The target was the head decoration protein.

Target sequence: MPFIHQQARTADFILSEANGQRSRENALLAATLVTLAAGQLLTLGGDGKYVVYSGPGADPDAPITADAVLYSNVPASDADQQIVVIARDAELAGELLVGVDAPARVALGAAGIIVR

Starting nanobody sequence: EVQLLESGGGLVQPGGSLRLSCAASGFSLSSAATSWVRQAPGKGPEWVSGINIDGDDIYYADSVKGRFTISRDNSKNTLYLQMNSLRAEDTAVYYCARYSVGGRRKVTYYRGQGTLVTVSS

Here is the predicted structure of the unmutated complex.
């Protein structure tokens, strides 16, 4: 059942989430030079667009945080893209996520996103 | 007003131990994700350890695993870092930090003023 596998692969990293899919949000992804996989950790920029989470950076007073997790694969594009993110209240399988580090686990935990 | 006050730093010999405390006020530690971060002189910040809202998910940097233990006491609203087998490279100002989500859906970050740990013979 390839299409069932594709749907499960899209949501494979979700172990549980809030009722009625309240953990999910429509969002805007800034242009990306590469395809991003479902489960990619994302940072919400000041312009209201998500970018790939790249680690906490060098500023001790304003670290880069992981704010959400990409729900579905997205292609490379030189334009902003409409996406769906997991933004709160979910348990996720850490082995299926992309870009996880320990600071990211703690930051996502603040939004109720538990990385197992 | 959110406040985090670190204490317990000092001078200690290599191989020694020290326990840091972080007294939180203006919020409950049981409702926040928190961590310890350190910054050595002239270096960038280094994340050390963290504990999620549940208190069940605890994480450590590889450089401190097996030597440091994070814990919290919700009744005292205090976060702790037990540091054992200290080494010179552990010399740093240690900060406790809180992560929270505000009305903008952005994870926000606040850290205290820090406490100095010096490991020197």
């Amino acid at each position: 059942m390839p299409f069932i596998h594709q749907q499960a692969r899209t949501a494979d990293f979700i172990l549980s989430e809030a009722n009625g899919q309240r953990s999910r949000e429509n969002a805007l992804l800034a242009a990306t030079l590469v395809t991003l996989a479902a489960g990619q950790l994302l940072t919400l920029g000041g312009d209201g667009k998500y970018v790939v989470y790249s680690g906490p950076g060098a500023d001790p007073d304003a670290p880069i945080t992981a704010d959400a997790v990409l729900y579905s694969n997205v292609p490379a594009s030189d334009a902003d893209q409409q996406i769906v993110v997991i933004a709160r209240d979910a348990e996720l399988a850490g082995e299926l996520l992309v870009g996880v580090d320990a600071p990211a686990r703690v930051a996502l935990g603040a939004a109720g996103i538990i990385v197992r | 007003e959110v406040q985090l006050l670190e204490s317990g730093g000092g001078l200690v010999q290599p191989g020694g131990s020290l326990r840091l405390s972080c007294a939180a006020s203006g919020f409950s530690l049981s409702s926040a994700a928190t961590s310890w971060v350190r910054q050595a002189p002239g270096k960038g910040p280094e994340w050390v350890s963290g504990i999620n809202i549940d208190g069940d998910d605890i994480y450590y940097a590889d450089s401190v695993k097996g030597r440091f233990t994070i814990s919290r006491d919700n009744s005292k609203n205090t976060l702790y870092l037990q540091m054992n087998s200290l080494r010179a490279e552990d010399t740093a100002v240690y900060y406790c930090a809180r992560y929270s989500v505000g009305g903008r859906r952005k994870v926000t970050y606040y850290r205290g003023q820090g406490t100095l740990v010096t490991v020197s013979s």

All structures and binding effects described here were predicted by computation, and none was measured.

The first mutant changed I to F at position 51 and Y to V at position 59, both in CDR2, and its predicted binding outcome against the starting design was a wash. I51 had no stable contact, and F51 only grazed target V106. Y59 had rested against target R105 and V106, while the smaller V59 kept only R105. Nearby, binder I53 picked up target G109, and binder D57 moved its salt bridge from target R116 to target R105, so gains and losses may have cancelled.

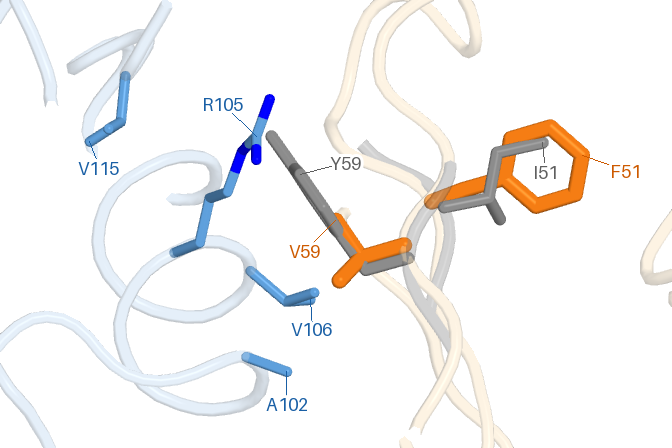
I to F at position 51 and Y to V at position 59, with old side chains gray, new ones orange, and target A102, R105, V106 and V115 blue. Throughout, dashed lines are the polar contacts of just the one model drawn; the text follows the consensus of the predictions, so the two can differ.

With R to W at position 105 of CDR3, predicted binding stayed level. The arginine had formed a salt bridge with target E25 but also sat near the positive target R88. Tryptophan only brushed target D67 and A87, so the change probably removed an attraction and a repulsion together.

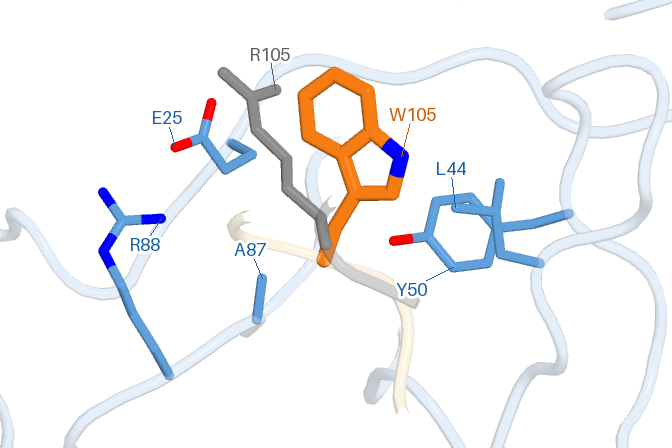
R to W at position 105, with target E25, A87 and R88.

The mutant with V to I at position 101 in CDR3 had an estimated affinity close to that of the starting design. Both side chains lay against target A110 and A111, so the extra carbon reached no new partner. Binder I53 lost its contact with target A110.

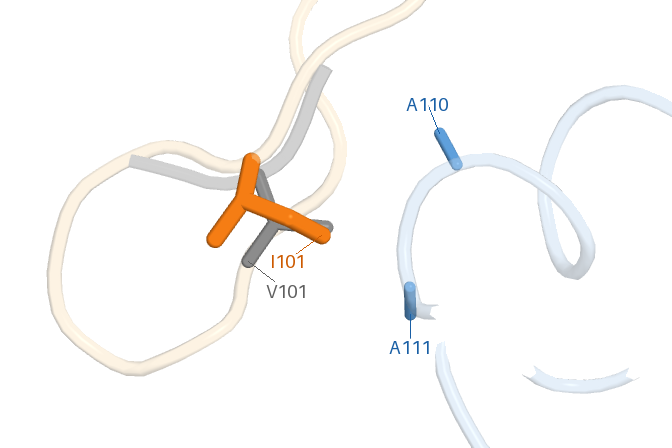
V to I at position 101, with target A110 and A111.

For Y to W at position 99 together with V to K at position 107, both in CDR3, the predicted outcome was a large loss against the starting design. Y99 had covered target V106 and A107, while binder V107 touched target T65, D67 and A107 and made a backbone hydrogen bond to D67. The mutant could not be placed reliably. Extra bulk or charge may have disrupted this snug patch, but neither change was tested alone.

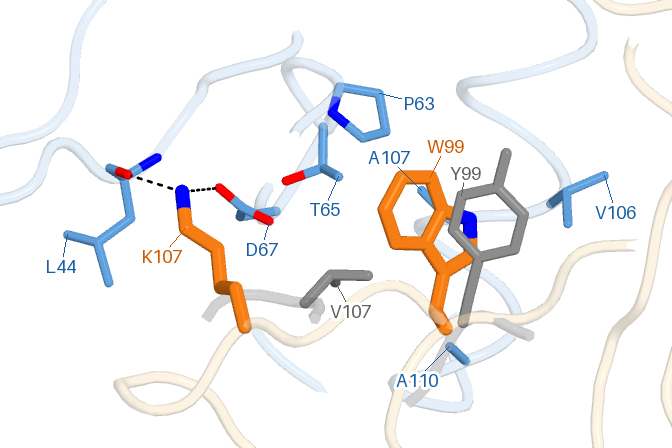
Y to W at position 99 and V to K at position 107, with target T65, D67, V106 and A107.

With K to R at position 106 in CDR3, modelled binding fell. Lysine had lain against target L44 and D67, forming a salt bridge to D67 and hydrogen bonds to target T65 and the L44 backbone. Arginine bonded only to the backbone of target L44 and G45, although binder Y99 gained a contact with target T65. The charge was unchanged, so the shape of the lysine seemed to matter.

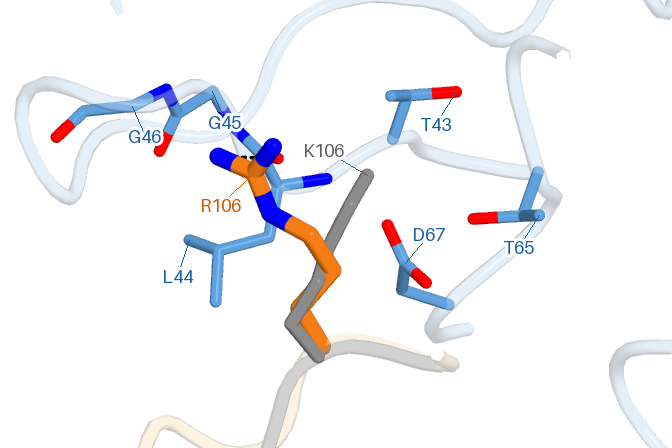
K to R at position 106, with target L44, G45, T65 and D67.

Estimated affinity with I to T at position 53 in CDR2 and K to N at position 106 was far below that of the starting design. I53 had touched target A110, and K106 had held target L44, T65 and D67. No dependable bound structure emerged. A short, neutral asparagine could not replace the salt bridge, a plausible cause, though the threonine may have contributed.

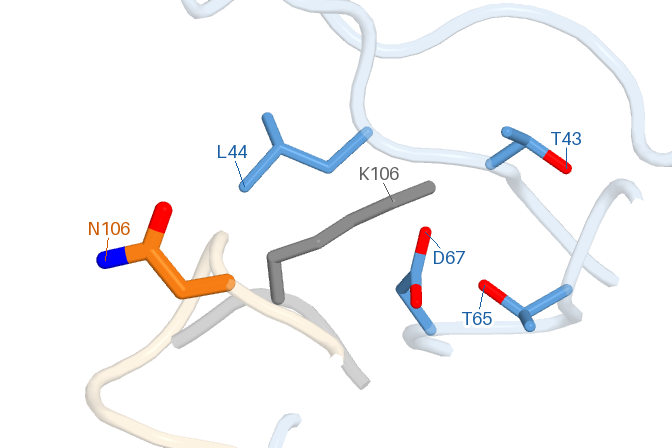
K to N at position 106, overlaid on the earlier design's pose, with target L44, T65 and D67.

The computed outcome for Y to P at position 99 was a large loss against the starting design. Proline removed the aromatic ring that had covered target V106 and A107, and it may also have distorted CDR3. The complex was too uncertain to show new contacts.

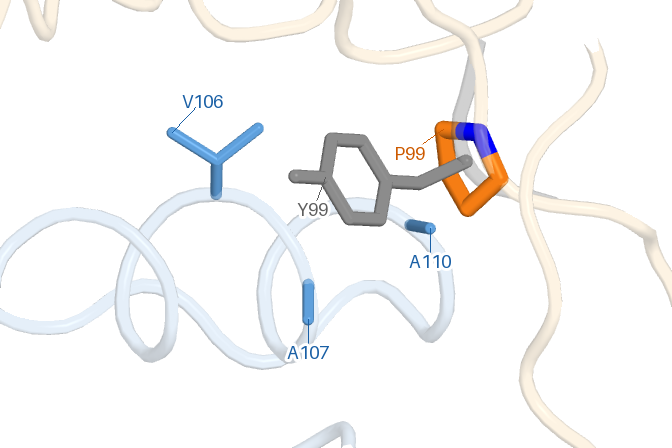
Y to P at position 99, overlaid on the earlier design's pose, with target V106, A107 and A110.

With V to Y at position 101, predicted binding rose, and this mutant became the best design so far. Tyrosine kept the contacts with target A110 and A111, lay against target R88, and hydrogen bonded to R88 and the backbone of target A87. Binder R105 also gained contact with target L44. The long ring and its hydroxyl apparently reached polar partners unavailable to valine or isoleucine.

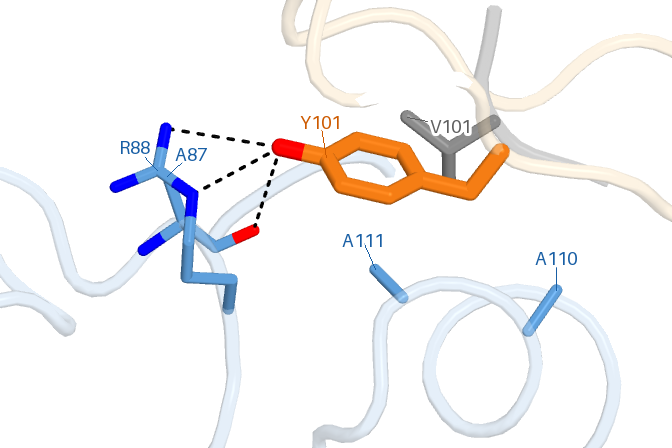
V to Y at position 101, with target A87, R88, A110 and A111.

Adding T to M at position 34 in CDR1 gave an estimated affinity higher than that of the best design so far, and M34 was carried forward with Y101. Both threonine and methionine only skimmed target V106, while binder A33 lost target V106 and binder I53 lost target A110. The contacts did not explain the gain.

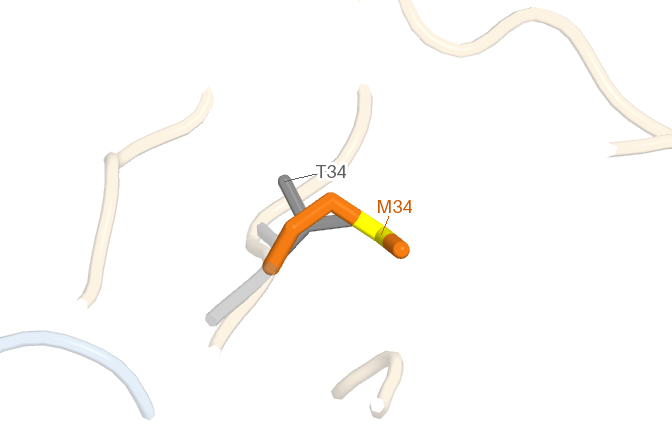
T to M at position 34, with no target residue near enough to draw.

For Y to D at position 101, the predicted outcome against the best design so far was a loss. Aspartate gave up the hydrogen bonds to target A87 and R88 and kept only a faint contact with target A110. Its charge might have suited R88, but it was probably too short to reach.

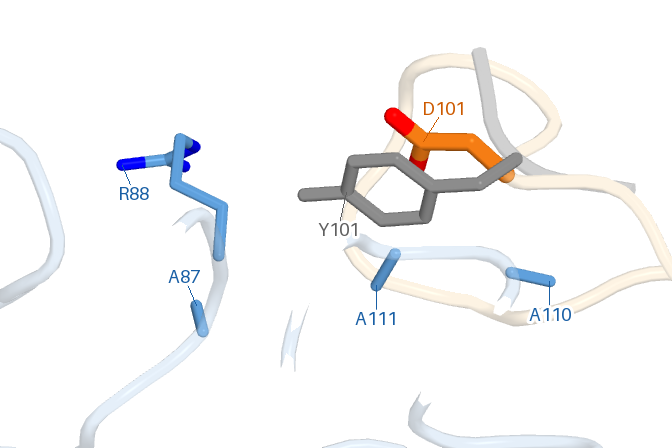
Y to D at position 101, with target A87, R88, A110 and A111.

With N to D at position 52 in CDR2, computed binding fell. Asparagine had lightly touched target R105, V106, G109 and A110, whereas aspartate held no lasting contact, although binder I53 regained target A110. A charge may have been costly beside this largely nonpolar helix face, with no salt bridge to compensate.

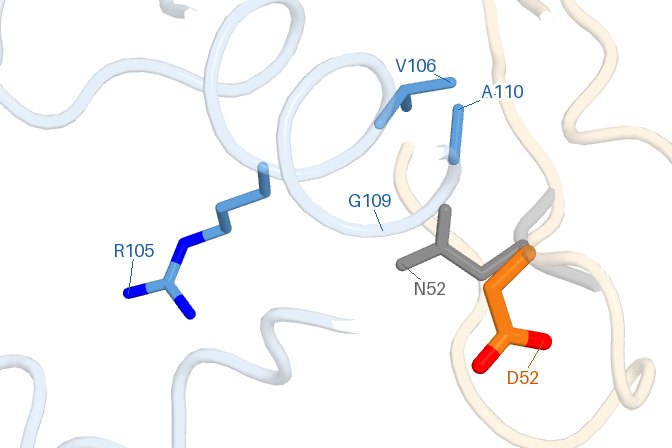
N to D at position 52, with target R105, V106, G109 and A110.

The change of K to R at position 106, now alongside M34 and Y101, gave an estimated affinity lower than that of the best design so far. Arginine touched target L44 and bonded to the backbone there and at target G45, but again lost the links to target T65 and D67. Binder Y101 also lost target A110. The preference for lysine thus held in both backgrounds.

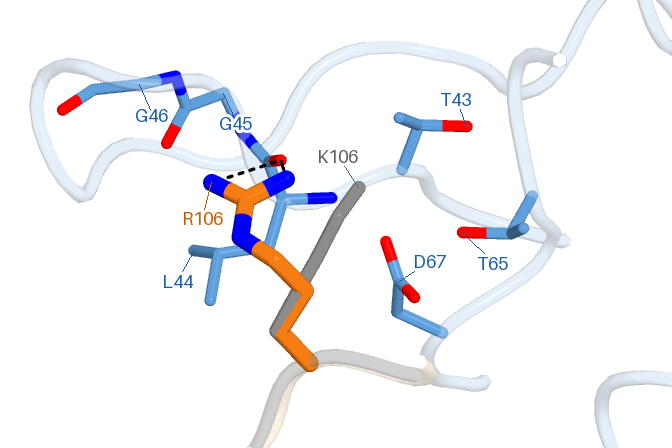
K to R at position 106, with target L44, G45, T65 and D67.

The predicted outcome for G to P at position 50 with I to K at position 53, both in CDR2, was a gain, and both joined the best design so far. Glycine had scarcely reached target V106, whereas proline sat against target A102 and V106. K53, like I53, made only glancing contacts around target G109. Binder A33 and S35 gained target V106 and binder W47 gained target P56, while binder P45 lost target A58 and binder Y59 lost target V106. Closer packing against the helix was a plausible explanation, but the two changes were not separated.

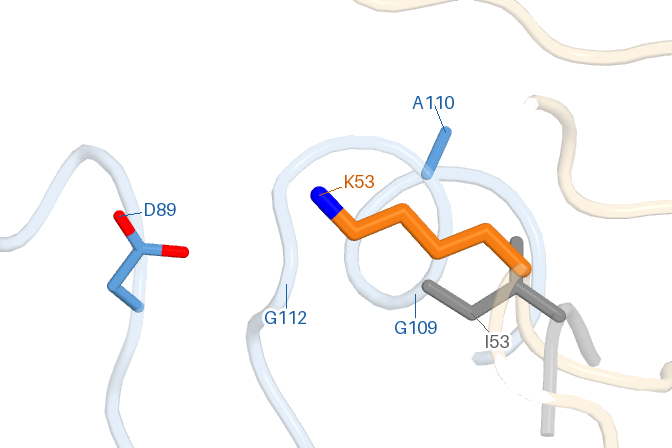
I to K at position 53, with target D89, G109, A110 and G112.

With S to Y at position 35 in CDR1 and R to Y at position 105, predicted binding fell sharply. S35 had fitted against target V106, and binder R105 had paired with target E25. The mutant had no trustworthy placement. Since position 105 had earlier tolerated tryptophan, crowding at position 35 was the likelier cause, though unproven.

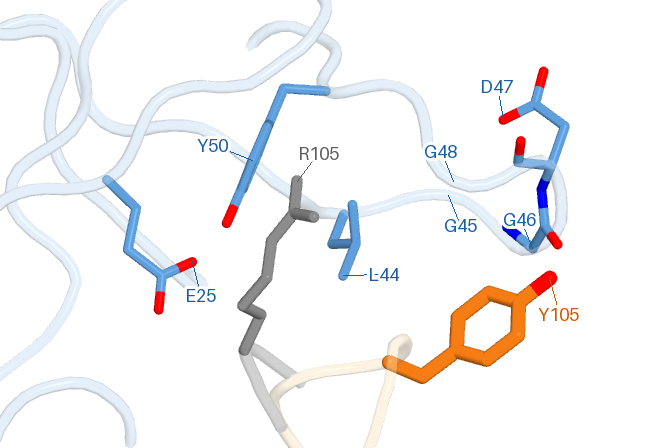
R to Y at position 105, overlaid on the earlier design's pose, with target E25, L44 and Y50.

The mutant with A to V at position 33 in CDR1 and P to G at position 50 had an estimated affinity far below that of the best design so far. A33 had contacted target V106 and A110, and P50 target A102 and V106. Their replacements could not be located with confidence. Glycine had been tolerated in earlier designs, which suggested that valine crowded the helix, perhaps compounding the loss of the proline contacts.

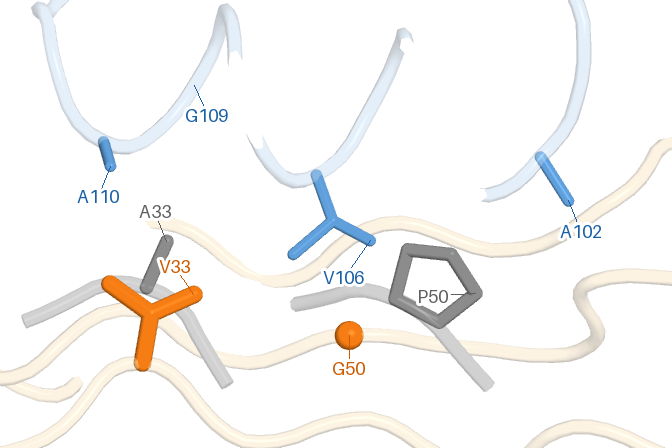
A to V at position 33 and P to G at position 50, with target A102, V106 and A110.

For Y to I at position 99, the modelled outcome against the best design so far was a large loss. Tyrosine had spanned target T65, V106 and A107, while isoleucine touched target V106 and A110. Binder V107 gained target T65, but binder Y101 lost its hold on target R88 and binder W47 lost target P56. The ring may therefore have helped to seat the wider interface.

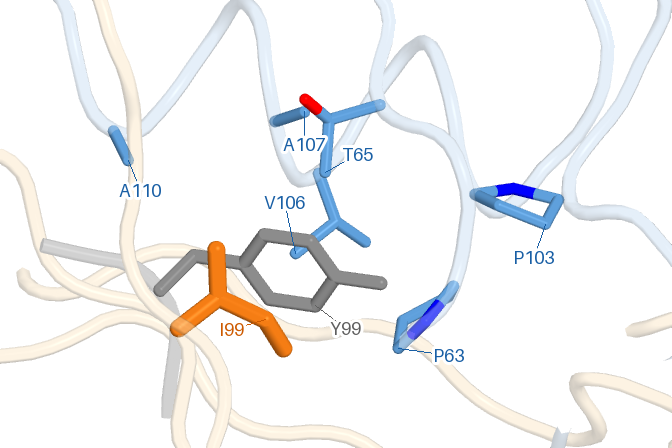
Y to I at position 99, with target T65, V106, A107 and A110.

The best design overall carried M34, P50, K53 and Y101. It had a confidently modelled interface and was predicted to bind far better than the starting design.

Final nanobody sequence: EVQLLESGGGLVQPGGSLRLSCAASGFSLSSAAMSWVRQAPGKGPEWVSPINKDGDDIYYADSVKGRFTISRDNSKNTLYLQMNSLRAEDTAVYYCARYSYGGRRKVTYYRGQGTLVTVSS

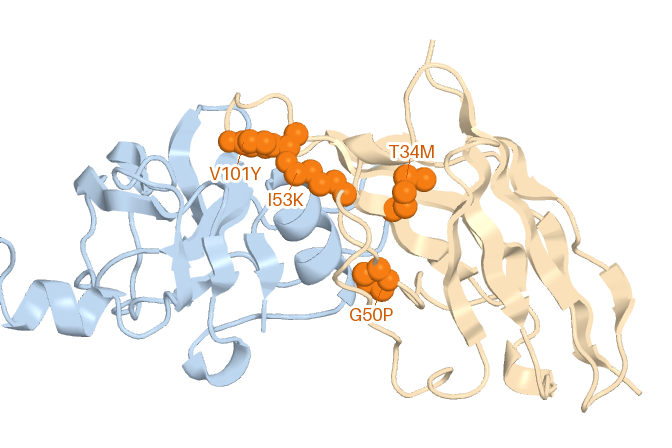
The whole final complex, with the target pale blue, the binder pale orange and side chains that differ from the start as orange spheres.

The predictions favored a close, mostly nonpolar fit along the target helix from A102 to A111, supplied by small binder residues at A33 and S35, by P50, and by the aromatic W47, Y59 and Y99. Beside the helix they favored polar groups with the right reach: binder Y101 to target R88, binder K106 to target L44, T65 and D67, and the backbone of binder V107 to target D67. Binder P45, Y109 and R111 met the target loop from P60 to P63 but were never varied. Binder positions 51, 59 and 105 tolerated some change, and M34 was favored for no evident reason. The predictions argued against replacing binder Y99 or K106, even lysine with arginine, and against aspartate at positions 52 or 101. Less certainly, since these came in paired changes, they disfavored extra bulk at binder positions 33 and 35 and a charge at 107.